# Shaping a nanobody against a diguanylate cyclase

Our starting design is a nanobody, modelled against a diguanylate cyclase from Gammaproteobacteria.

Target sequence: MQYVTTPPLSLIAIDLDHFKAINDQYNHQVGDAVLKEFVHLVQKLLRPSDLLSRTGGEEFAVLLPDTDLEEAGQIAERLRQRLEHCVLAVERQQIRVTISLGVAQYHHPNETIKDWFNSADTLLYRAKRNGRNRVEVEPH

Starting nanobody: QVQLVESGGGLVQAGGSLRLSCAASGFTDEPFIMAWYRQAPGKEREWVAAIYILFGATKYADSVKGRFTISRDNAKNTVYLQMNSLKPEDTAVYYCYVFSEGSYWGQGTQVTVSA

Backbone model:
Amino acid sequence: MQYVTTPPLSLIAIDLDHFKAINDQYNHQVGDAVLKEFVHLVQKLLRPSDLLSRTGGEEFAVLLPDTDLEEAGQIAERLRQRLEHCVLAVERQQIRVTISLGVAQYHHPNETIKDWFNSADTLLYRAKRNGRNRVEVEPH
Amino acid sequence: QVQLVESGGGLVQAGGSLRLSCAASGFTDEPFIMAWYRQAPGKEREWVAAIYILFGATKYADSVKGRFTISRDNAKNTVYLQMNSLKPEDTAVYYCYVFSEGSYWGQGTQVTVSA
Repeated sequence: MQYVTTPPLSLIAIDLDHFKAINDQYNHQVGDAVLKEFVHLVQKLLRPSDLLSRTGGEEFAVLLPDTDLEEAGQIAERLRQRLEHCVLAVERQQIRVTISLGVAQYHHPNETIKDWFNSADTLLYRAKRNGRNRVEVEPH
Repeated sequence: QVQLVESGGGLVQAGGSLRLSCAASGFTDEPFIMAWYRQAPGKEREWVAAIYILFGATKYADSVKGRFTISRDNAKNTVYLQMNSLKPEDTAVYYCYVFSEGSYWGQGTQVTVSA
């Protein structure tokens, strides 16, 4: 008998660390260019099925179809490391920025979509409080 | 109860076109994801295309980008996959997938592309 399994679905919530300071130190034009370079860099690391979406000023989410929690955590850490070791050349400036990330897998049927998004946001908040430039993954 | 019924599969020569349909019924809320997957003999099921309704986005696997178009008819709760310039490597069972308050799969429809 062929069984049918539900494909895993994961979410990464992302915030650029100290983004306001970039706007304050330079200007909004430089800040906008940083966001654009961030998006380009992240898109290169994602699969065709993955969706990067802007959820706020410097807040983003990545929807990861067919991706369980362990895989999502690995993707998130890869994103974090790439930003940490990258210098963004924007508007004749060379800018370093890091990101904080929260990672949660959807747990149907025991979880609503809202709960799932809130879990990722809570983990992102924890990453920021625990020193930024880090990935927080939901516990098993 | 949610039900998905695929149709539109068949045998076609390379370079040809097919349009798959997936009629969805029984939903109380708008779907979050509507997608097509495929599975060739001896291979794992692979993602082909999706509409991410909450985000207003469509995405395609690299192997089908430019040849396949996913669309939906909201009034009939139907998702389509227009497949153009078909290749023998597109031969597979194509499955409709919908995510709403749960994950739902169709039974699949066979697409066979002959050289």

Residues are numbered sequentially along each chain, without antibody-specific numbering. Every structure and effect here comes from a computed assessment of the interface, and none is measured.

The nanobody lays its CDR loops across a largely hydrophobic surface, formed by the target's strand residues Leu9, Leu51 and Leu63 and helical residues Ile113 and Phe117. Its framework joins in: Tyr37 hydrogen-bonds to target Asp66, Trp47 rests on Pro48 and Ser49, and Trp105 on Val4 and Pro7.

Each step edits the best design so far, which we call the parent.

## 1. F55V

We begin in CDR2, where Phe55 packs against the target's Leu51, Ser53 and Phe117. With valine there, the nanobody is predicted to bind more weakly, and we keep the parent. No reliable pose emerges, but a short, branched side chain probably cannot span the surface that the ring covers.

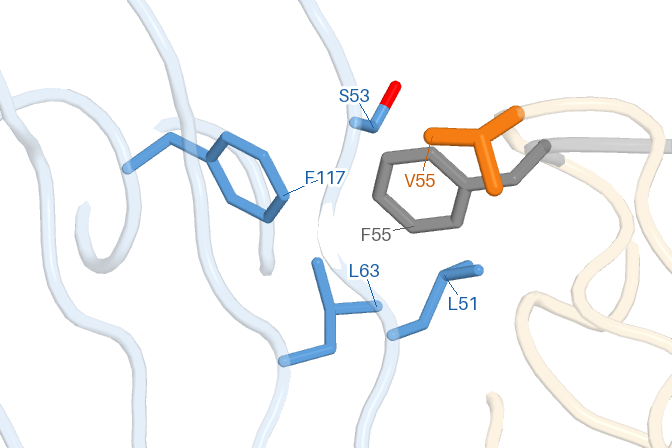
F55V near Leu51, Ser53, Leu63 and Phe117, with the old side chain gray, the new one orange and target residues blue. Dashes in these pictures mark polar contacts in a single prediction; the discussion ignores those that don't recur across predictions.

## 2. F99D + G102S

In CDR3, Phe99 lies against target Leu9, Tyr106 and Ile113, while Gly102 grazes His108. The pair underperforms in silico and is dropped. Its placement is uncertain. Trading an aromatic ring for a charge among hydrophobic neighbours is plausibly costly, though the serine may contribute too.

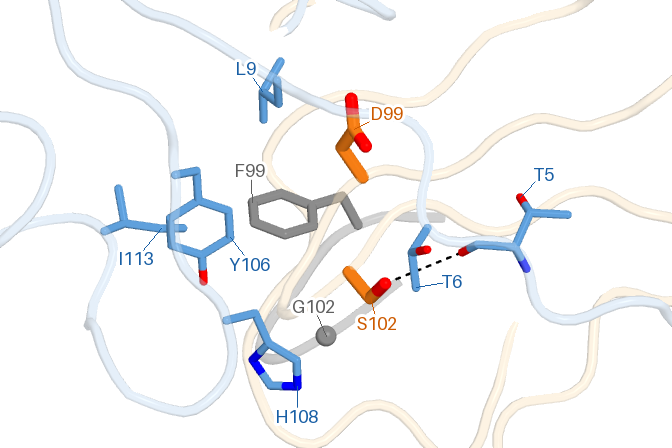
F99D + G102S with target Thr5, Thr6, Leu9, Tyr106, His108 and Ile113.

## 3. L54F + A57P

Back in CDR2, Leu54 just brushes target Phe117, and Ala57 sits on Leu51. Predicted binding weakens, so the parent stays. We have no dependable pose to inspect: proline might distort the loop, or the added ring might crowd it.

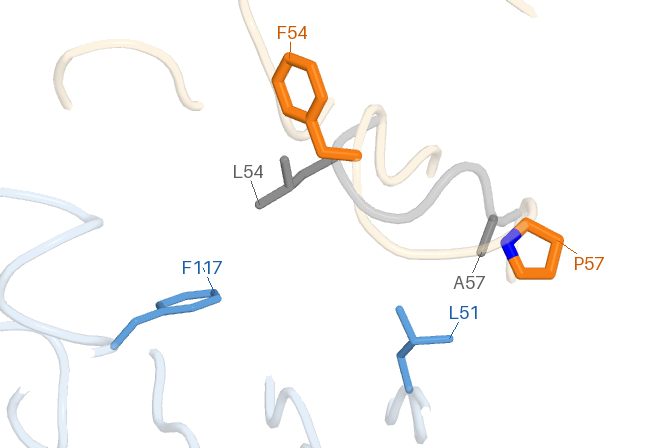
L54F + A57P laid onto the parent's pose, beside target Leu51 and Phe117.

## 4. Y97S + S100D

Tyr97 of CDR3 packs on target Pro7, and Ser100 lightly touches Ile113. This variant underperforms in silico and is set aside, with no clear binding geometry. Aromatic rings stack well on proline, so losing one could matter, as could placing a charge near isoleucine.

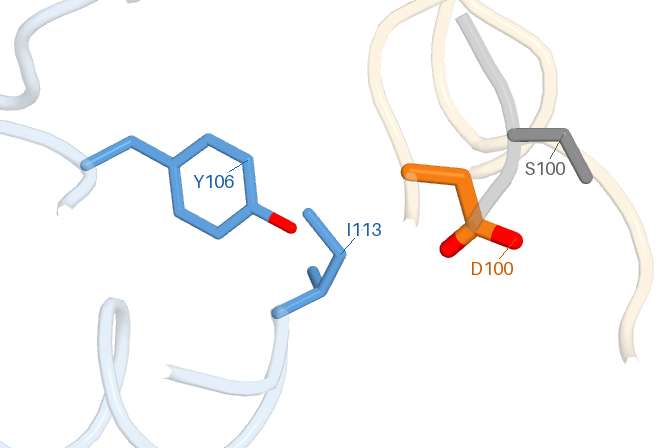
S100D near target Tyr106 and Ile113.

## 5. Y52H + L54P

Tyr52 in CDR2 does two jobs, hydrogen-bonding to the backbone of target Ser49 and packing against Leu51, Leu63 and Pro65. Leu54 merely skims Phe117. The edited nanobody is predicted to bind far more weakly, and the parent stands. The pose is unresolved. Histidine may be too short and polar for both jobs, and proline may bend the loop.

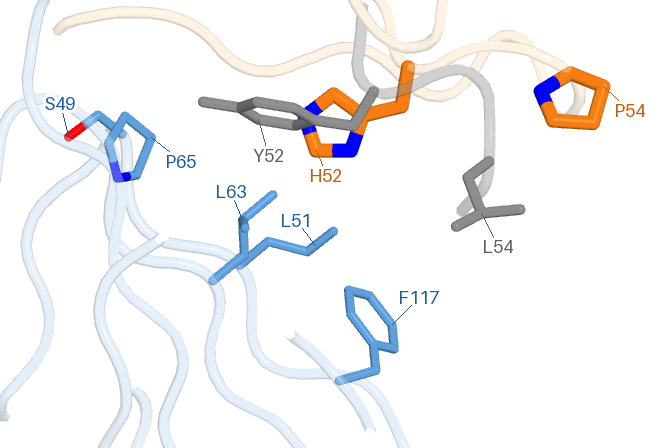
Y52H + L54P overlaid on the parent's pose, with target Ser49, Leu51, Leu63, Pro65 and Phe117.

## 6. K59V

Lys59, at the end of CDR2, makes only glancing contact with target Pro48 and Asp50. Valine underperforms in silico and is discarded. Such faint contacts hardly explain the loss, and the variant has no trustworthy pose. Perhaps a long, positive side chain is useful near the aspartate.

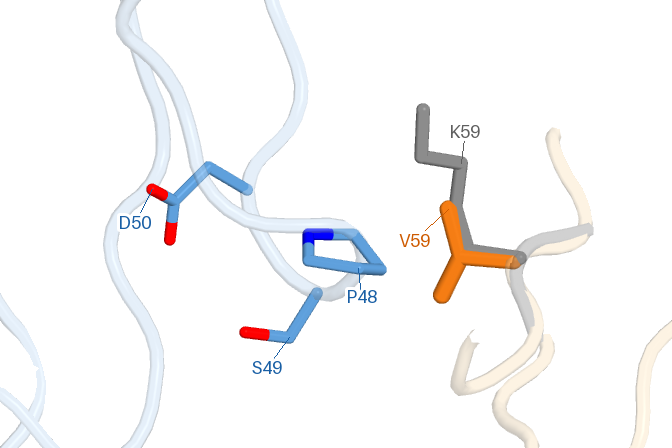
K59V placed on the parent's pose, near target Pro48, Ser49 and Asp50.

## 7. Y52E + F55L

Here both CDR2 rings are replaced: Tyr52, which touches target Ser49, Leu51, Leu63 and Pro65, and Phe55, which touches Leu51, Ser53 and Phe117. The prediction is weaker binding, so neither edit is kept. The model cannot place this variant with confidence. Less hydrophobic coverage and a charge beside the leucines are both possible causes.

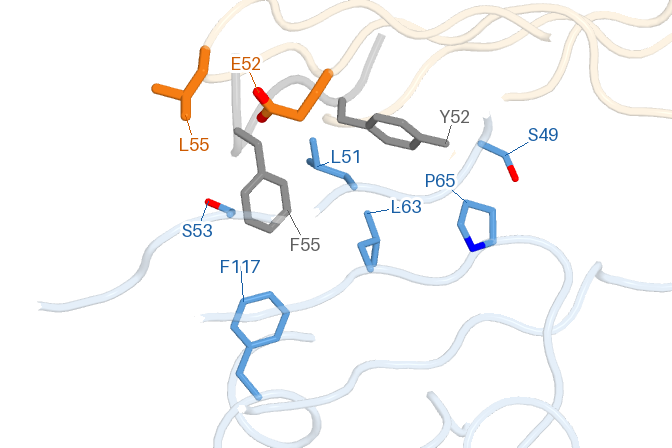
Y52E + F55L superimposed on the parent's pose, with target Ser49, Leu51, Ser53, Leu63, Pro65 and Phe117.

## 8. A57G + E101R

Ala57 rests on target Leu51, while Glu101 in CDR3 makes a backbone hydrogen bond to His108. Together the edits underperform in silico, leaving the parent in place. Without a settled pose, we can only suggest that glycine gives up packing or that arginine fits poorly.

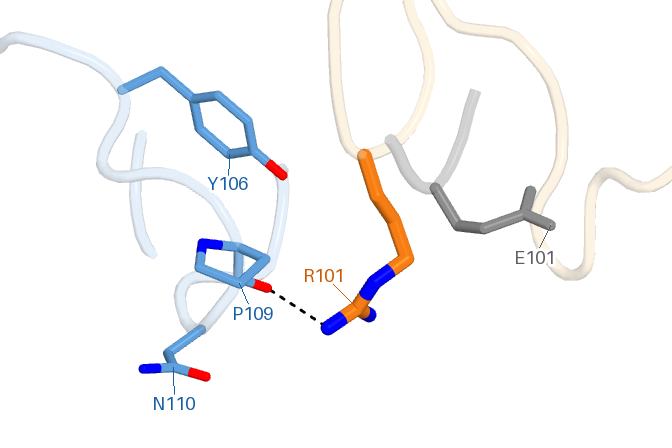
E101R beside target Tyr106, Pro109 and Asn110.

## 9. A57V + K59A

Now we change Ala57, on target Leu51, together with Lys59, on the fringe of Pro48 and Asp50. The nanobody is predicted to bind more weakly, and we retain the parent. Again the geometry is uncertain. Shortening residue 59 echoes step 6, but valine at 57 could also be responsible.

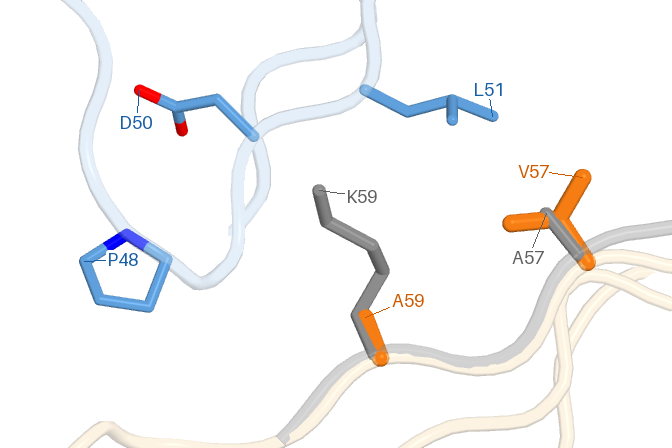
A57V + K59A laid onto the parent's pose, near target Pro48, Asp50 and Leu51.

## 10. A57E + K59R

We take the same positions, Ala57 against target Leu51 and Lys59 near Pro48 and Asp50, and put charged residues at both. This variant is predicted to bind far more tightly and becomes the parent.

Glu57 still packs on Leu51, and Arg59 only brushes Pro48, Asp50 and Leu51. Elsewhere, the nanobody's Glu101 gains packing on target Ile113 and a hydrogen bond to its backbone, while Phe55 loses Phe117. The local contacts explain little, so the gain may reflect a slight reseating of the whole nanobody.

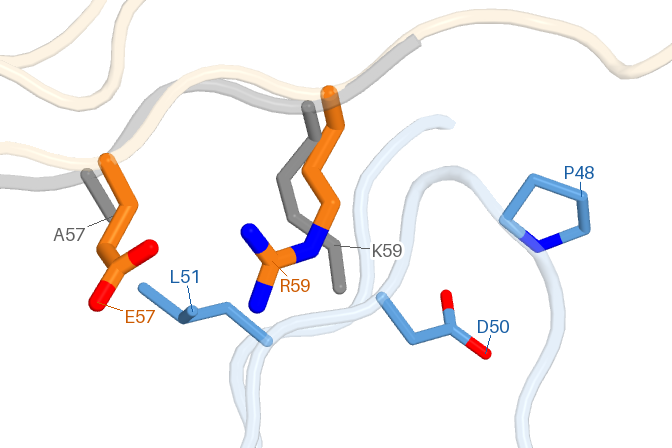
A57E + K59R with target Pro48, Asp50 and Leu51.

## 11. E101F

The parent's Glu101 packs on target Thr112 and Ile113 and hydrogen-bonds to the Ile113 backbone. Phenylalanine underperforms by a wide margin in silico and is rejected. No convincing pose remains. The likely trouble is that a bulky ring cannot supply a polar partner for the backbone at the start of this helix.

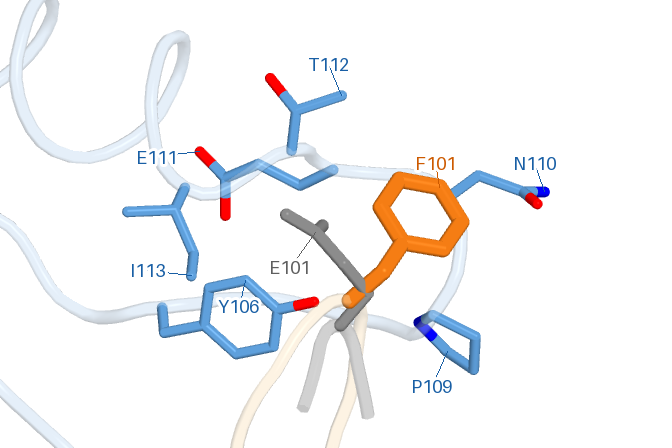
E101F among target Tyr106, Pro109, Asn110, Glu111, Thr112 and Ile113.

## 12. L54R + E101N

Leu54 now has no consistent target contact, whereas Glu101 engages Thr112 and Ile113. The pair outperforms the parent in silico, and both edits go forward.

Asn101 keeps the packing and backbone hydrogen bond at Ile113, so a negative charge appears unnecessary there. Arg54 finds no lasting partner. A compact amide may suit the site, but we cannot divide the credit between the edits.

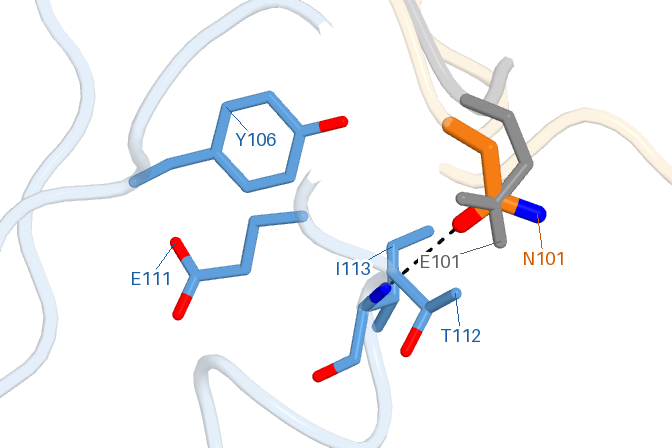
E101N with target Tyr106, Glu111, Thr112 and Ile113.

## 13. R59K

Arg59 lightly touches target Pro48, Asp50 and Leu51, and this edit restores the original lysine. Predicted binding is essentially unchanged, so the parent keeps its arginine. Lys59 packs on Leu51, and either long, positive side chain seems to serve. That hints that Glu57 mattered more in step 10, although the background has since changed.

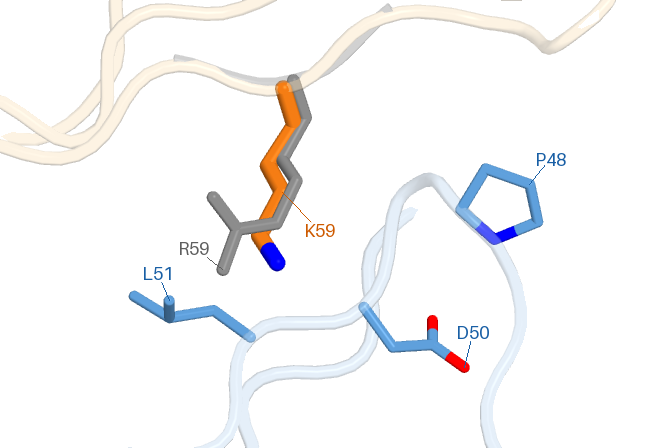
R59K near target Pro48, Asp50 and Leu51.

## 14. N101L + G102M

In CDR3, Asn101 packs on target Ile113 and bonds to its backbone, while Gly102 makes a backbone hydrogen bond to Tyr106. Weaker binding is predicted, and the edits are left behind.

Both hydrogen bonds disappear. Leu101 only skims Tyr106, His108 and Glu111, and Met102 packs on His108. Target Trp116 exchanges contact with the nanobody's Phe99 for Phe32, and Ser103 picks up target Thr6. The new packing apparently fails to repay the lost polar anchors.

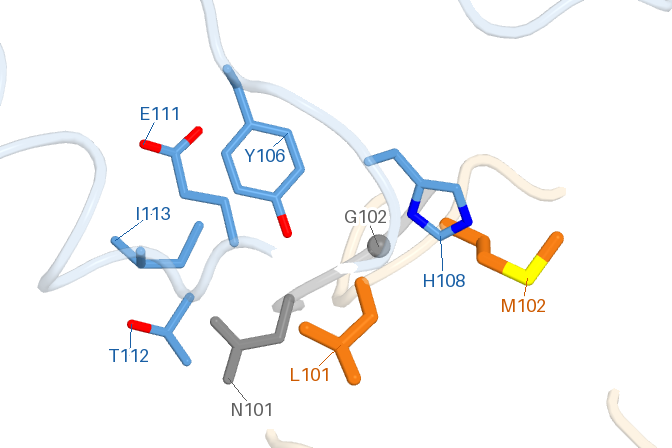
N101L + G102M with target Tyr106, His108, Glu111, Thr112 and Ile113.

## 15. I33Y

Turning to CDR1, we find Ile33 in only marginal contact with target Leu9 and Leu63. With tyrosine, the nanobody is predicted to bind more tightly, giving us a new parent.

Tyr33 packs on target Pro65, which Tyr52 gives up. Meanwhile the nanobody's Phe55 gains Leu63, and Arg59 settles against Pro48 and Ser49. The larger ring probably fills spare room and helps CDR2 seat more closely.

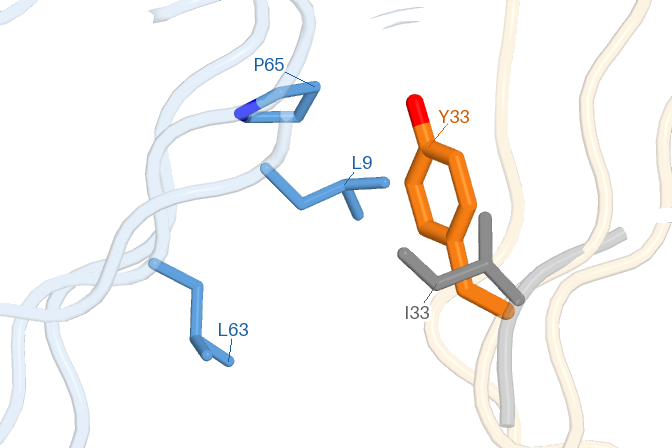
I33Y near target Leu9, Leu63 and Pro65.

## 16. F55T

Phe55 now covers target Leu51, Ser53 and Leu63. Threonine underperforms heavily in silico, and the parent is retained. Thr55 holds no stable contact, and the nanobody's Arg59 loses target Pro48. As with valine in step 1, a small side chain seems unable to reach across this patch.

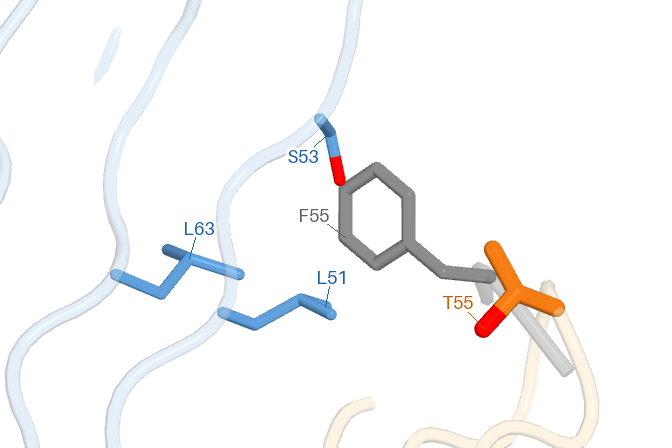
F55T with target Leu51, Ser53 and Leu63.

## What the target asks of a binder

The best design comes from step 15 and carries I33Y + L54R + A57E + K59R + E101N. It is predicted to bind far more tightly than the start, with a confidently modelled interface.

Final nanobody: QVQLVESGGGLVQAGGSLRLSCAASGFTDEPFYMAWYRQAPGKEREWVAAIYIRFGETRYADSVKGRFTISRDNAKNTVYLQMNSLKPEDTAVYYCYVFSNGSYWGQGTQVTVSA

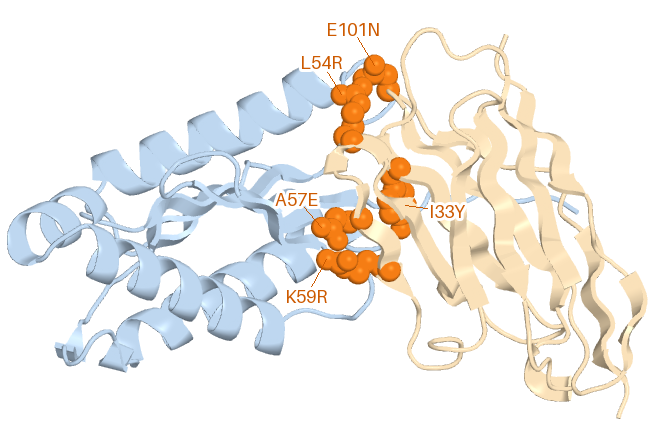
The whole final complex, with the target pale blue, the nanobody pale orange and side chains that differ from the start as orange spheres.

The predictions favor aromatic coverage of the hydrophobic surface. The clearest cases are the nanobody's Phe55, over target Leu51 and Leu63, and Tyr33, against Pro65. Tyr52, Tyr97 and Phe99 also look worth keeping, though each was replaced only alongside another edit. Phe32 and the framework contacts, including a salt bridge from Arg45 to target Asp66, support the final pose but were never varied.

Around that core, the predictions favor polar residues. Nanobody position 101 suits asparagine or glutamate, able to hydrogen-bond to the target's Ile113 backbone, with glycine retained at 102. Position 59 suits arginine or lysine near target Pro48 and Asp50, accompanied by glutamate at 57 against Leu51.

The changes to avoid, on this computed evidence, are small side chains at 55 or 59 and bulky hydrophobic ones at 101. Proline in CDR2 and acidic replacements for the core aromatics also look unpromising, though that evidence comes only from paired edits.